User: An exonuclease from Zavarzinia carries a phenylalanine on a surface helix, and a 64-residue minibinder is modelled around that ring.

The target sequence is MKYLALDVETAAAMPWSVCQIGVVGFDAVGETEAFGTLVQPGCVFAPFNIRIHGIDDDRVAGAPDFVTAFSALAPRLDGAIVVSHTFFDRGALTAACERFGADMPDCLWLDSVRIARRAWPGLAGGYRLANLARHLGIRFRHHDATEDARTCGLIVHHALRETGLDLQGMVRALGR

The starting binder is ELEFKAKIYKEGEKVIMIVTGYDEDGNVADLSRYDMMGYDDMVDEAKDIAEEVNVKYEIIDLNQ

Backbone model:
Amino acid sequence: MKYLALDVETAAAMPWSVCQIGVVGFDAVGETEAFGTLVQPGCVFAPFNIRIHGIDDDRVAGAPDFVTAFSALAPRLDGAIVVSHTFFDRGALTAACERFGADMPDCLWLDSVRIARRAWPGLAGGYRLANLARHLGIRFRHHDATEDARTCGLIVHHALRETGLDLQGMVRALGR
Amino acid sequence: ELEFKAKIYKEGEKVIMIVTGYDEDGNVADLSRYDMMGYDDMVDEAKDIAEEVNVKYEIIDLNQ
């Protein structure tokens, strides 16, 4: 059973301002694939966002626009189980699809925060990506979409082992 | 390079982060409003972002 962990970075406060997409695939054994792309966000970069992730106009100068980048990715998501750390990333992609004229694929979205809460109830320090990574011994560099997606996917991988559930069992347990 | 300060508050069920950027002369050079989207940790998520990039912030209780 496979799932795709997904993370995005945004250029500005608008959710549609996607400037990086990262996807990392997992099966029961571990990571199976990784894909990352920069995206032309269609707006001016906010200085605060640049401070967070270091992506600016120079970094995206040769990157595809959203429709081009997401059209290449969307077929992989169609019919898949997609996991993100909170539902922010789904909201960002939905907003970008609406703004730039693309279709969201038909996939099942799972929130890795909810998965982690089930696996490790009452975790000291909470369920933010960095704290979960620290507790699980996962080394990562925050604010790169592919690395954040990989970390998200590893968290889910560990949570399935901790609970003894397979992916379909976790889907049923979360009520989706 | 801008110096950032953040204000974090609840607006109904939403959490809002206002980030103000100041230039070297102390003038406002940028202002952004972020609608924090998250499950249970929206305020803590905003705090974590600000702390990771060394942006001073305050929590404002607007009681809304």

How do they meet?

Reply: The structures are computed, and each edit's effect is inferred from how a prediction rates the interface, so neither is measured. Target Phe48 is surrounded by binder Phe4, Met17, Val19, Tyr34, Ile49, Val53 and Val55. Acidic residues along the binder's helix meet target Arg117, Arg128 and His143. This binder is the parent sequence until a design outranks it.

User: What does Phe4→Ser/Glu52→Arg do to the binder?

Reply: It ranks far lower. In the parent sequence, Phe4 on the first strand lies against target Pro47, Phe48 and Arg51, while helical Glu52 hydrogen-bonds to target His143. Losing the ring or reversing the charge could be responsible, but the design has no reliable placement to inspect.

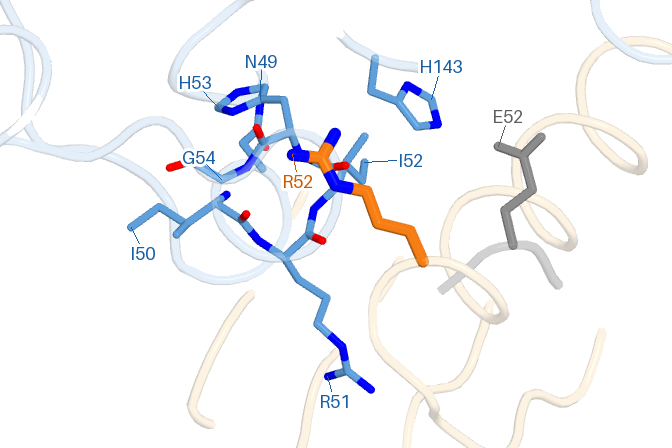
Glu52→Arg is overlaid on the parent pose near target Arg51, Ile52 and His143, with the old side chain gray, the new one orange and target residues blue. Each close-up shows one of several predicted models, with close polar atoms joined by dashes; only those that persist from model to model count as bonds in the text.

User: What about Arg33→Trp/Glu52→Asp?

Reply: The ranking is essentially unchanged, so the parent sequence stays. Binder position 33, on the third strand, only grazes target Ala13 with either side chain. Aspartate keeps the hydrogen bond to target His143, suggesting that a shorter acid serves there too.

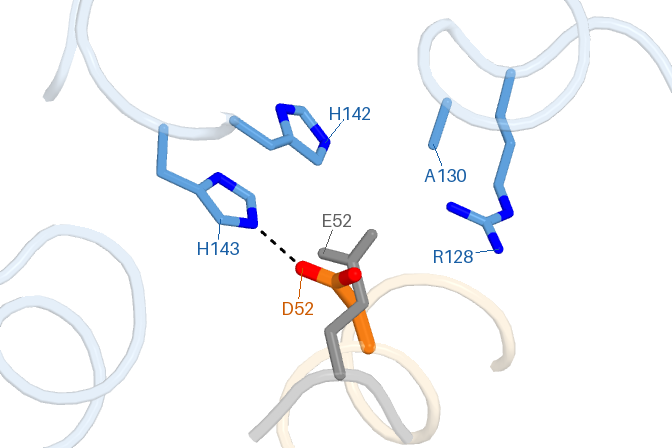
Glu52→Asp is shown with target Arg128, His142 and His143.

User: How does Leu2→Val/Asp44→Met fare?

Reply: It underperforms in silico. Binder Leu2, in a loop, rests on target Pro47, whereas valine only brushes target Arg51. On the helix, methionine lies against target Tyr127 and Arg128, where aspartate hardly reached the arginine. However, the binder shifts, losing the packing of its Tyr34 on target Asn49 and its Val53 on target Phe48, which may outweigh the new contacts.

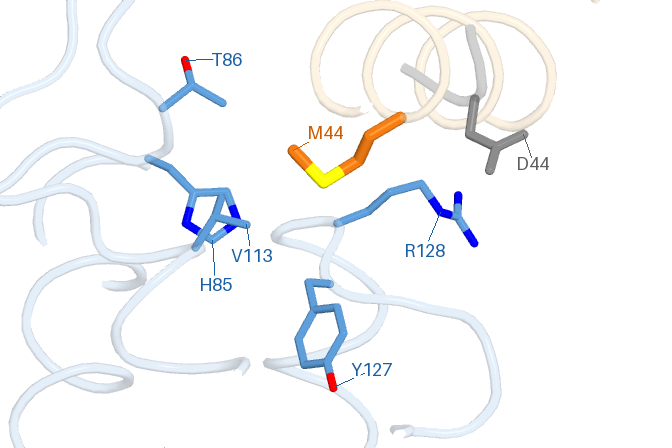
Asp44→Met is shown with target Tyr127 and Arg128.

User: And Phe4→Val/Asp44→Glu?

Reply: The predicted effect is strongly negative, and the binder's position becomes uncertain. Valine probably cannot cover target Pro47, Phe48 and Arg51 as the ring does. Binder Asp44 only skims target Arg128, so lengthening it seems the lesser change.

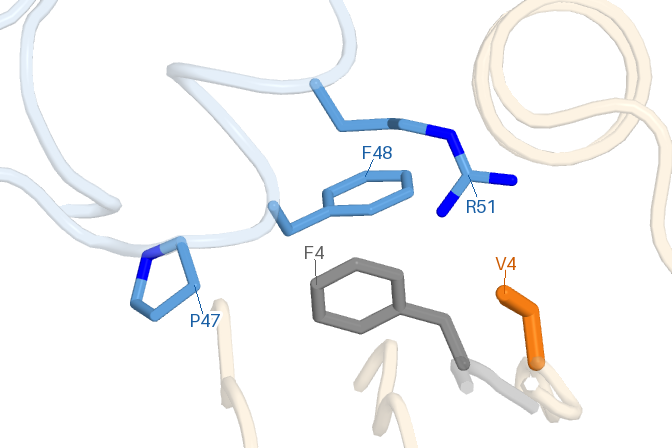
Phe4→Val is overlaid on the parent pose beside target Pro47, Phe48 and Arg51.

User: What happens with Val19→Tyr/Asp48→Asn?

Reply: This design is predicted to destabilize the complex greatly. Binder Val19, on the second strand, touches target Phe48, and tyrosine may crowd that space. Asparagine removes a negative charge from the binder's helix beside target Arg128. Without a dependable pose, both explanations remain open.

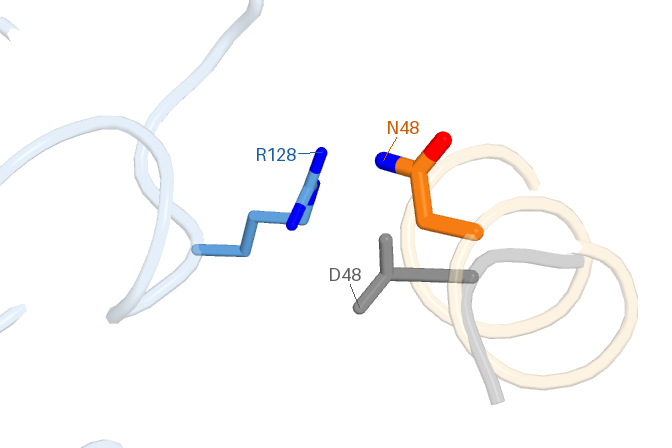
Binder Asp48→Asn is shown with target Arg128.

User: How about Met37→Glu/Val53→Tyr?

Reply: It ranks lower. On the binder's helix, Val53 contacts target Phe48, Arg51 and Ile52 and makes a backbone hydrogen bond to that arginine. Tyrosine keeps only the isoleucine contact, perhaps because it is too bulky to fit. Binder position 37 has no consistent contact either way, and a new salt bridge from binder Glu52 to target Arg128 does not make up the difference.

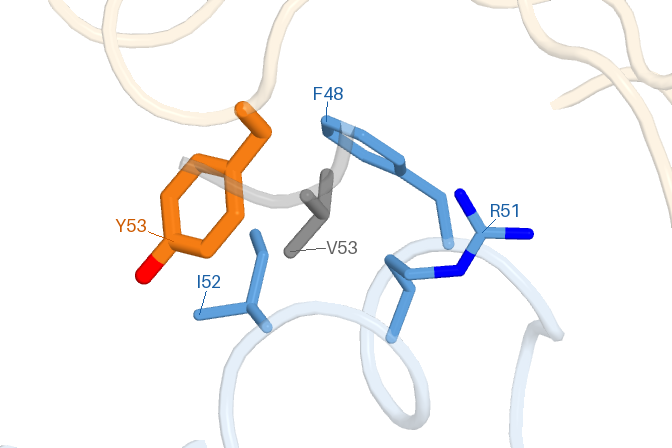
Val53→Tyr is shown with target Phe48, Arg51 and Ile52.

User: What comes of Tyr34→Thr/Tyr39→His?

Reply: It underperforms badly in silico, with no trustworthy pose. Binder Tyr34, on the third strand, lies against target Ala13, Phe48 and Asn49 and hydrogen-bonds to the asparagine. Threonine has a hydroxyl but probably lacks the reach. Binder Tyr39, in a loop, only grazes target Arg117.

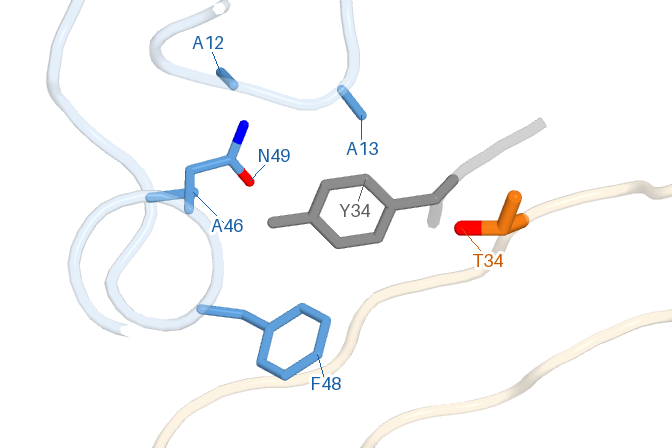
Tyr34→Thr is shown with target Ala13, Phe48 and Asn49.

User: And Tyr34→Met/Val53→Tyr?

Reply: The design ranks far below the parent sequence, and its placement is unresolved. Methionine lacks the ring and hydroxyl that binder Tyr34 offers target Phe48 and Asn49. With tyrosine at binder position 53 as well, two parts of the pocket around the target's ring may be disturbed.

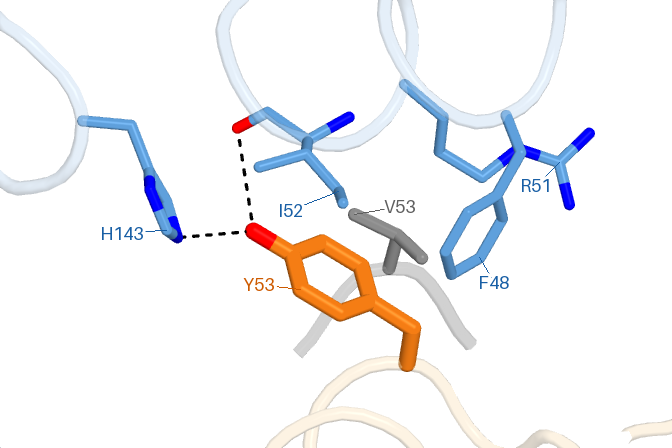
Val53→Tyr appears beside target Phe48, Arg51, Ile52 and His143.

User: What does Leu2→Ile/Phe4→Gln do?

Reply: Its predicted effect is negative. Both original residues rest on target Pro47. Isoleucine changes the branching there, and glutamine brings a polar amide to a largely nonpolar patch. The latter looks more disruptive, but the new contacts cannot be read reliably.

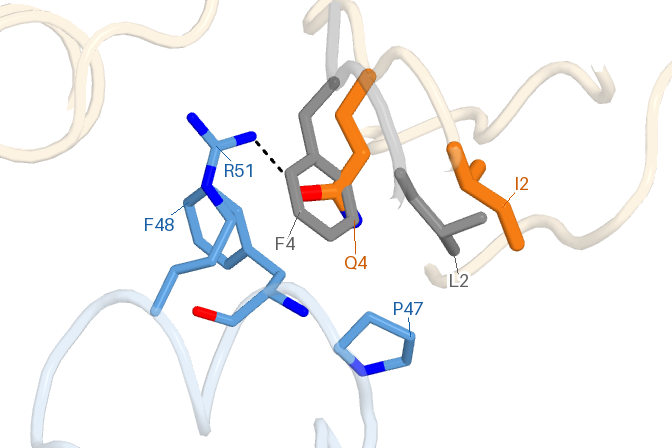
Leu2→Ile/Phe4→Gln is shown with target Pro47, Phe48 and Arg51.

User: How does Phe4→Tyr/Tyr34→His compare?

Reply: It ranks much lower and settles into no clear pose. Both positions flank target Phe48 in the parent sequence and both stay aromatic, so aromaticity alone appears insufficient. The added hydroxyl or the smaller, more polar histidine could each spoil the fit.

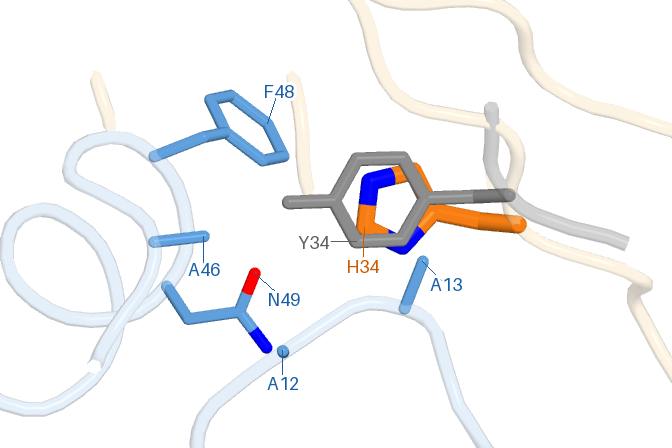
Tyr34→His is shown with target Ala13, Phe48 and Asn49.

User: What about Phe4→Glu/Asp48→Glu?

Reply: A large destabilization of the complex is predicted, with no credible placement. Binder position 48 keeps its charge, which should still suit target Arg128. The likelier cost is a carboxylate replacing the ring against target Pro47 and Phe48, since burying a charge is unfavorable.

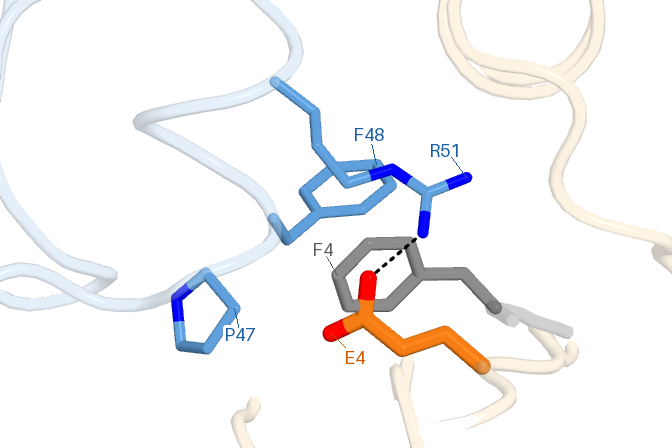
Phe4→Glu is shown with target Pro47, Phe48 and Arg51.

User: And Tyr34→His/Asp41→Gln?

Reply: This one underperforms by a wide margin in silico. Asp41 on the binder's helix forms a salt bridge with target Arg117, which neutral glutamine cannot do, and histidine may miss the hydrogen bond to target Asn49. The pose is too uncertain to confirm either loss.

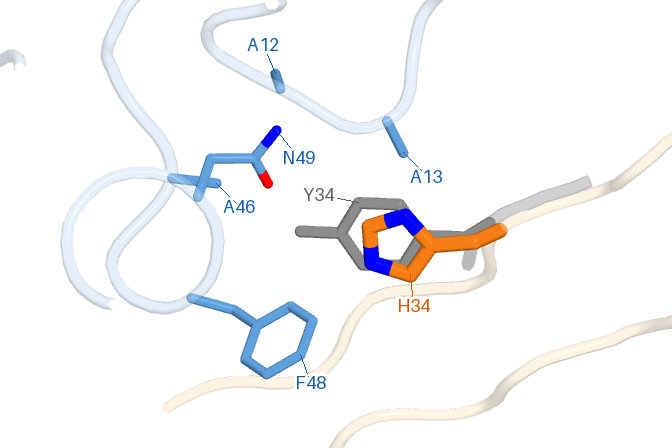
Tyr34→His appears among target Ala12, Ala13, Phe48 and Asn49.

User: What happens with Gly38→Thr/Glu52→His?

Reply: The predicted effect is sharply negative, leaving no dependable arrangement. Binder Gly38 scarcely reaches target Thr86, but its loop may need backbone angles that threonine resists. Histidine also replaces the acid that hydrogen-bonds to target His143.

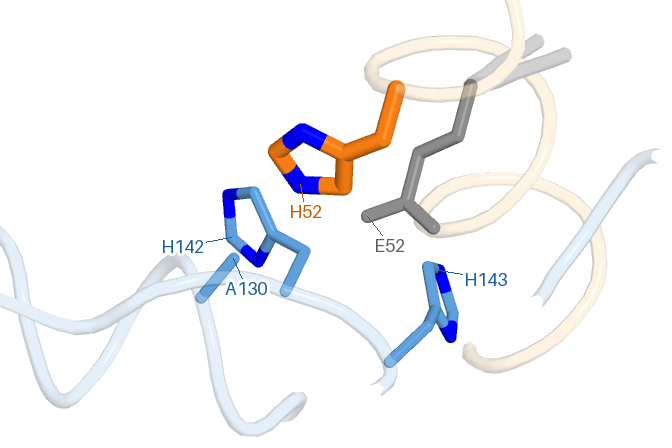
Glu52→His is shown with target Ala130, His142 and His143.

User: How does Phe4→Ile/Tyr34→Met fare?

Reply: It ranks far lower, and its position on the target is unclear. Both new side chains are hydrophobic, but both replace rings that lie against target Phe48. Shape, or the tyrosine's hydrogen bond to target Asn49, seems to matter beyond greasiness.

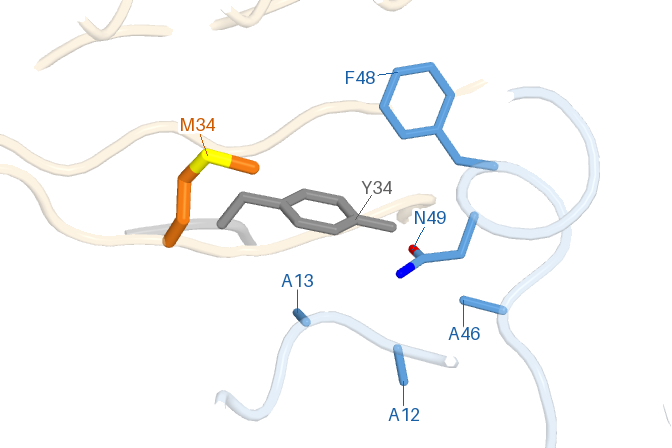
Tyr34→Met is overlaid on the parent pose near target Ala13, Phe48 and Asn49.

User: What about Ala50→Leu/Val53→Leu?

Reply: It strongly outperforms in silico and becomes the parent sequence. On the binder's helix, Ala50 has no consistent contact, whereas leucine reaches target Phe48. Binder Leu53 retains valine's contacts with target Phe48, Arg51 and Ile52, including the backbone hydrogen bond. Although binder Val55 loses touch with the target's ring, the leucines plausibly enclose it more snugly. Neither edit can be credited alone.

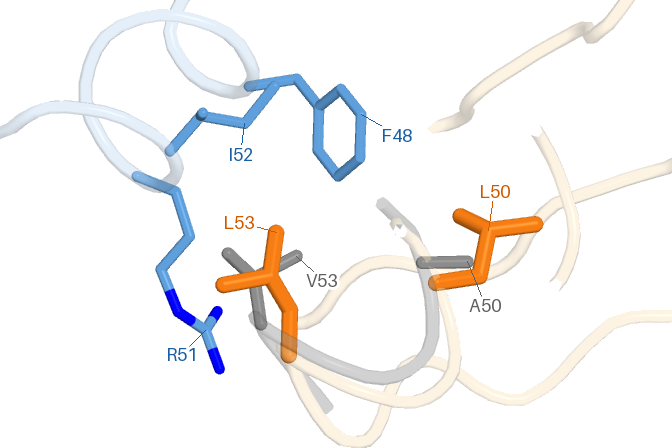
Ala50→Leu/Val53→Leu is shown with target Phe48, Arg51 and Ile52.

User: And Tyr39→Gly/Ile49→Val?

Reply: It ranks higher than the new parent sequence, and both edits are kept. Glycine gives up the contact that binder Tyr39 now makes with target Phe88. On the helix, valine still touches target Ile52 but no longer Phe48. Meanwhile, binder Glu45 gains packing against target Arg128 and a hydrogen bond to the backbone of target Leu129, though binder Asp41 nears the like charge of target Asp111. The smaller residues may let the helix settle differently, since their own contacts do not explain the gain.

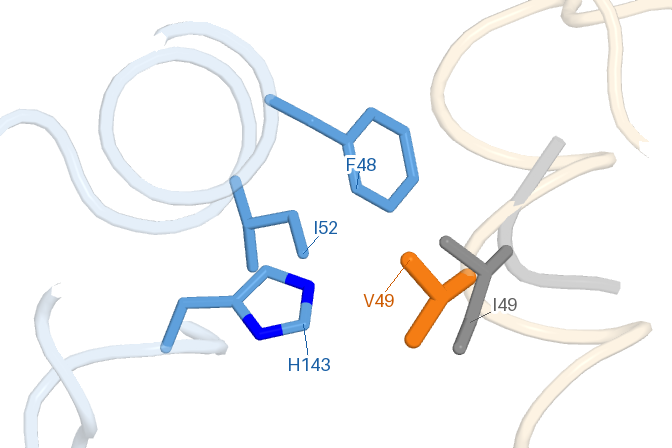
Binder Ile49→Val is shown with target Phe48, Ile52 and His143.

User: Which design is best overall?

Reply: The one carrying Tyr39→Gly/Ile49→Val/Ala50→Leu/Val53→Leu ranks far above the start, with a confidently predicted interface.

Its sequence is ELEFKAKIYKEGEKVIMIVTGYDEDGNVADLSRYDMMGGDDMVDEAKDVLEELNVKYEIIDLNQ

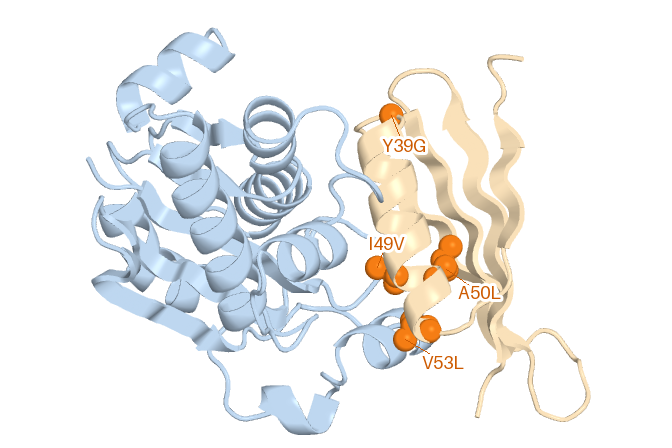
The whole final complex has the target pale blue and the binder pale orange, with side chains that differ from the start as orange spheres.

User: What does this target want from a binder?

Reply: The predictions favor a fitted hydrophobic pocket for target Phe48, built from binder Phe4 and Tyr34, a compact Val19, and leucines at 50 and 53. That tyrosine also hydrogen-bonds to target Asn49, while binder Leu2 covers target Pro47 and binder Val49 meets target Ile52.

Beside the pocket, they favor an acidic binder helix: Asp41 for target Arg117, Glu45, Asp48 and Glu51 for target Arg128, and glutamate or aspartate at 52 for target His143.

They disfavor designs that replace binder Phe4 or Tyr34, even with other rings, put tyrosine at 19 or 53, or remove the acids at 41, 48 or 52. Because the edits come in pairs, each preference is an inference, best supported where it recurs, as at Phe4 and Tyr34.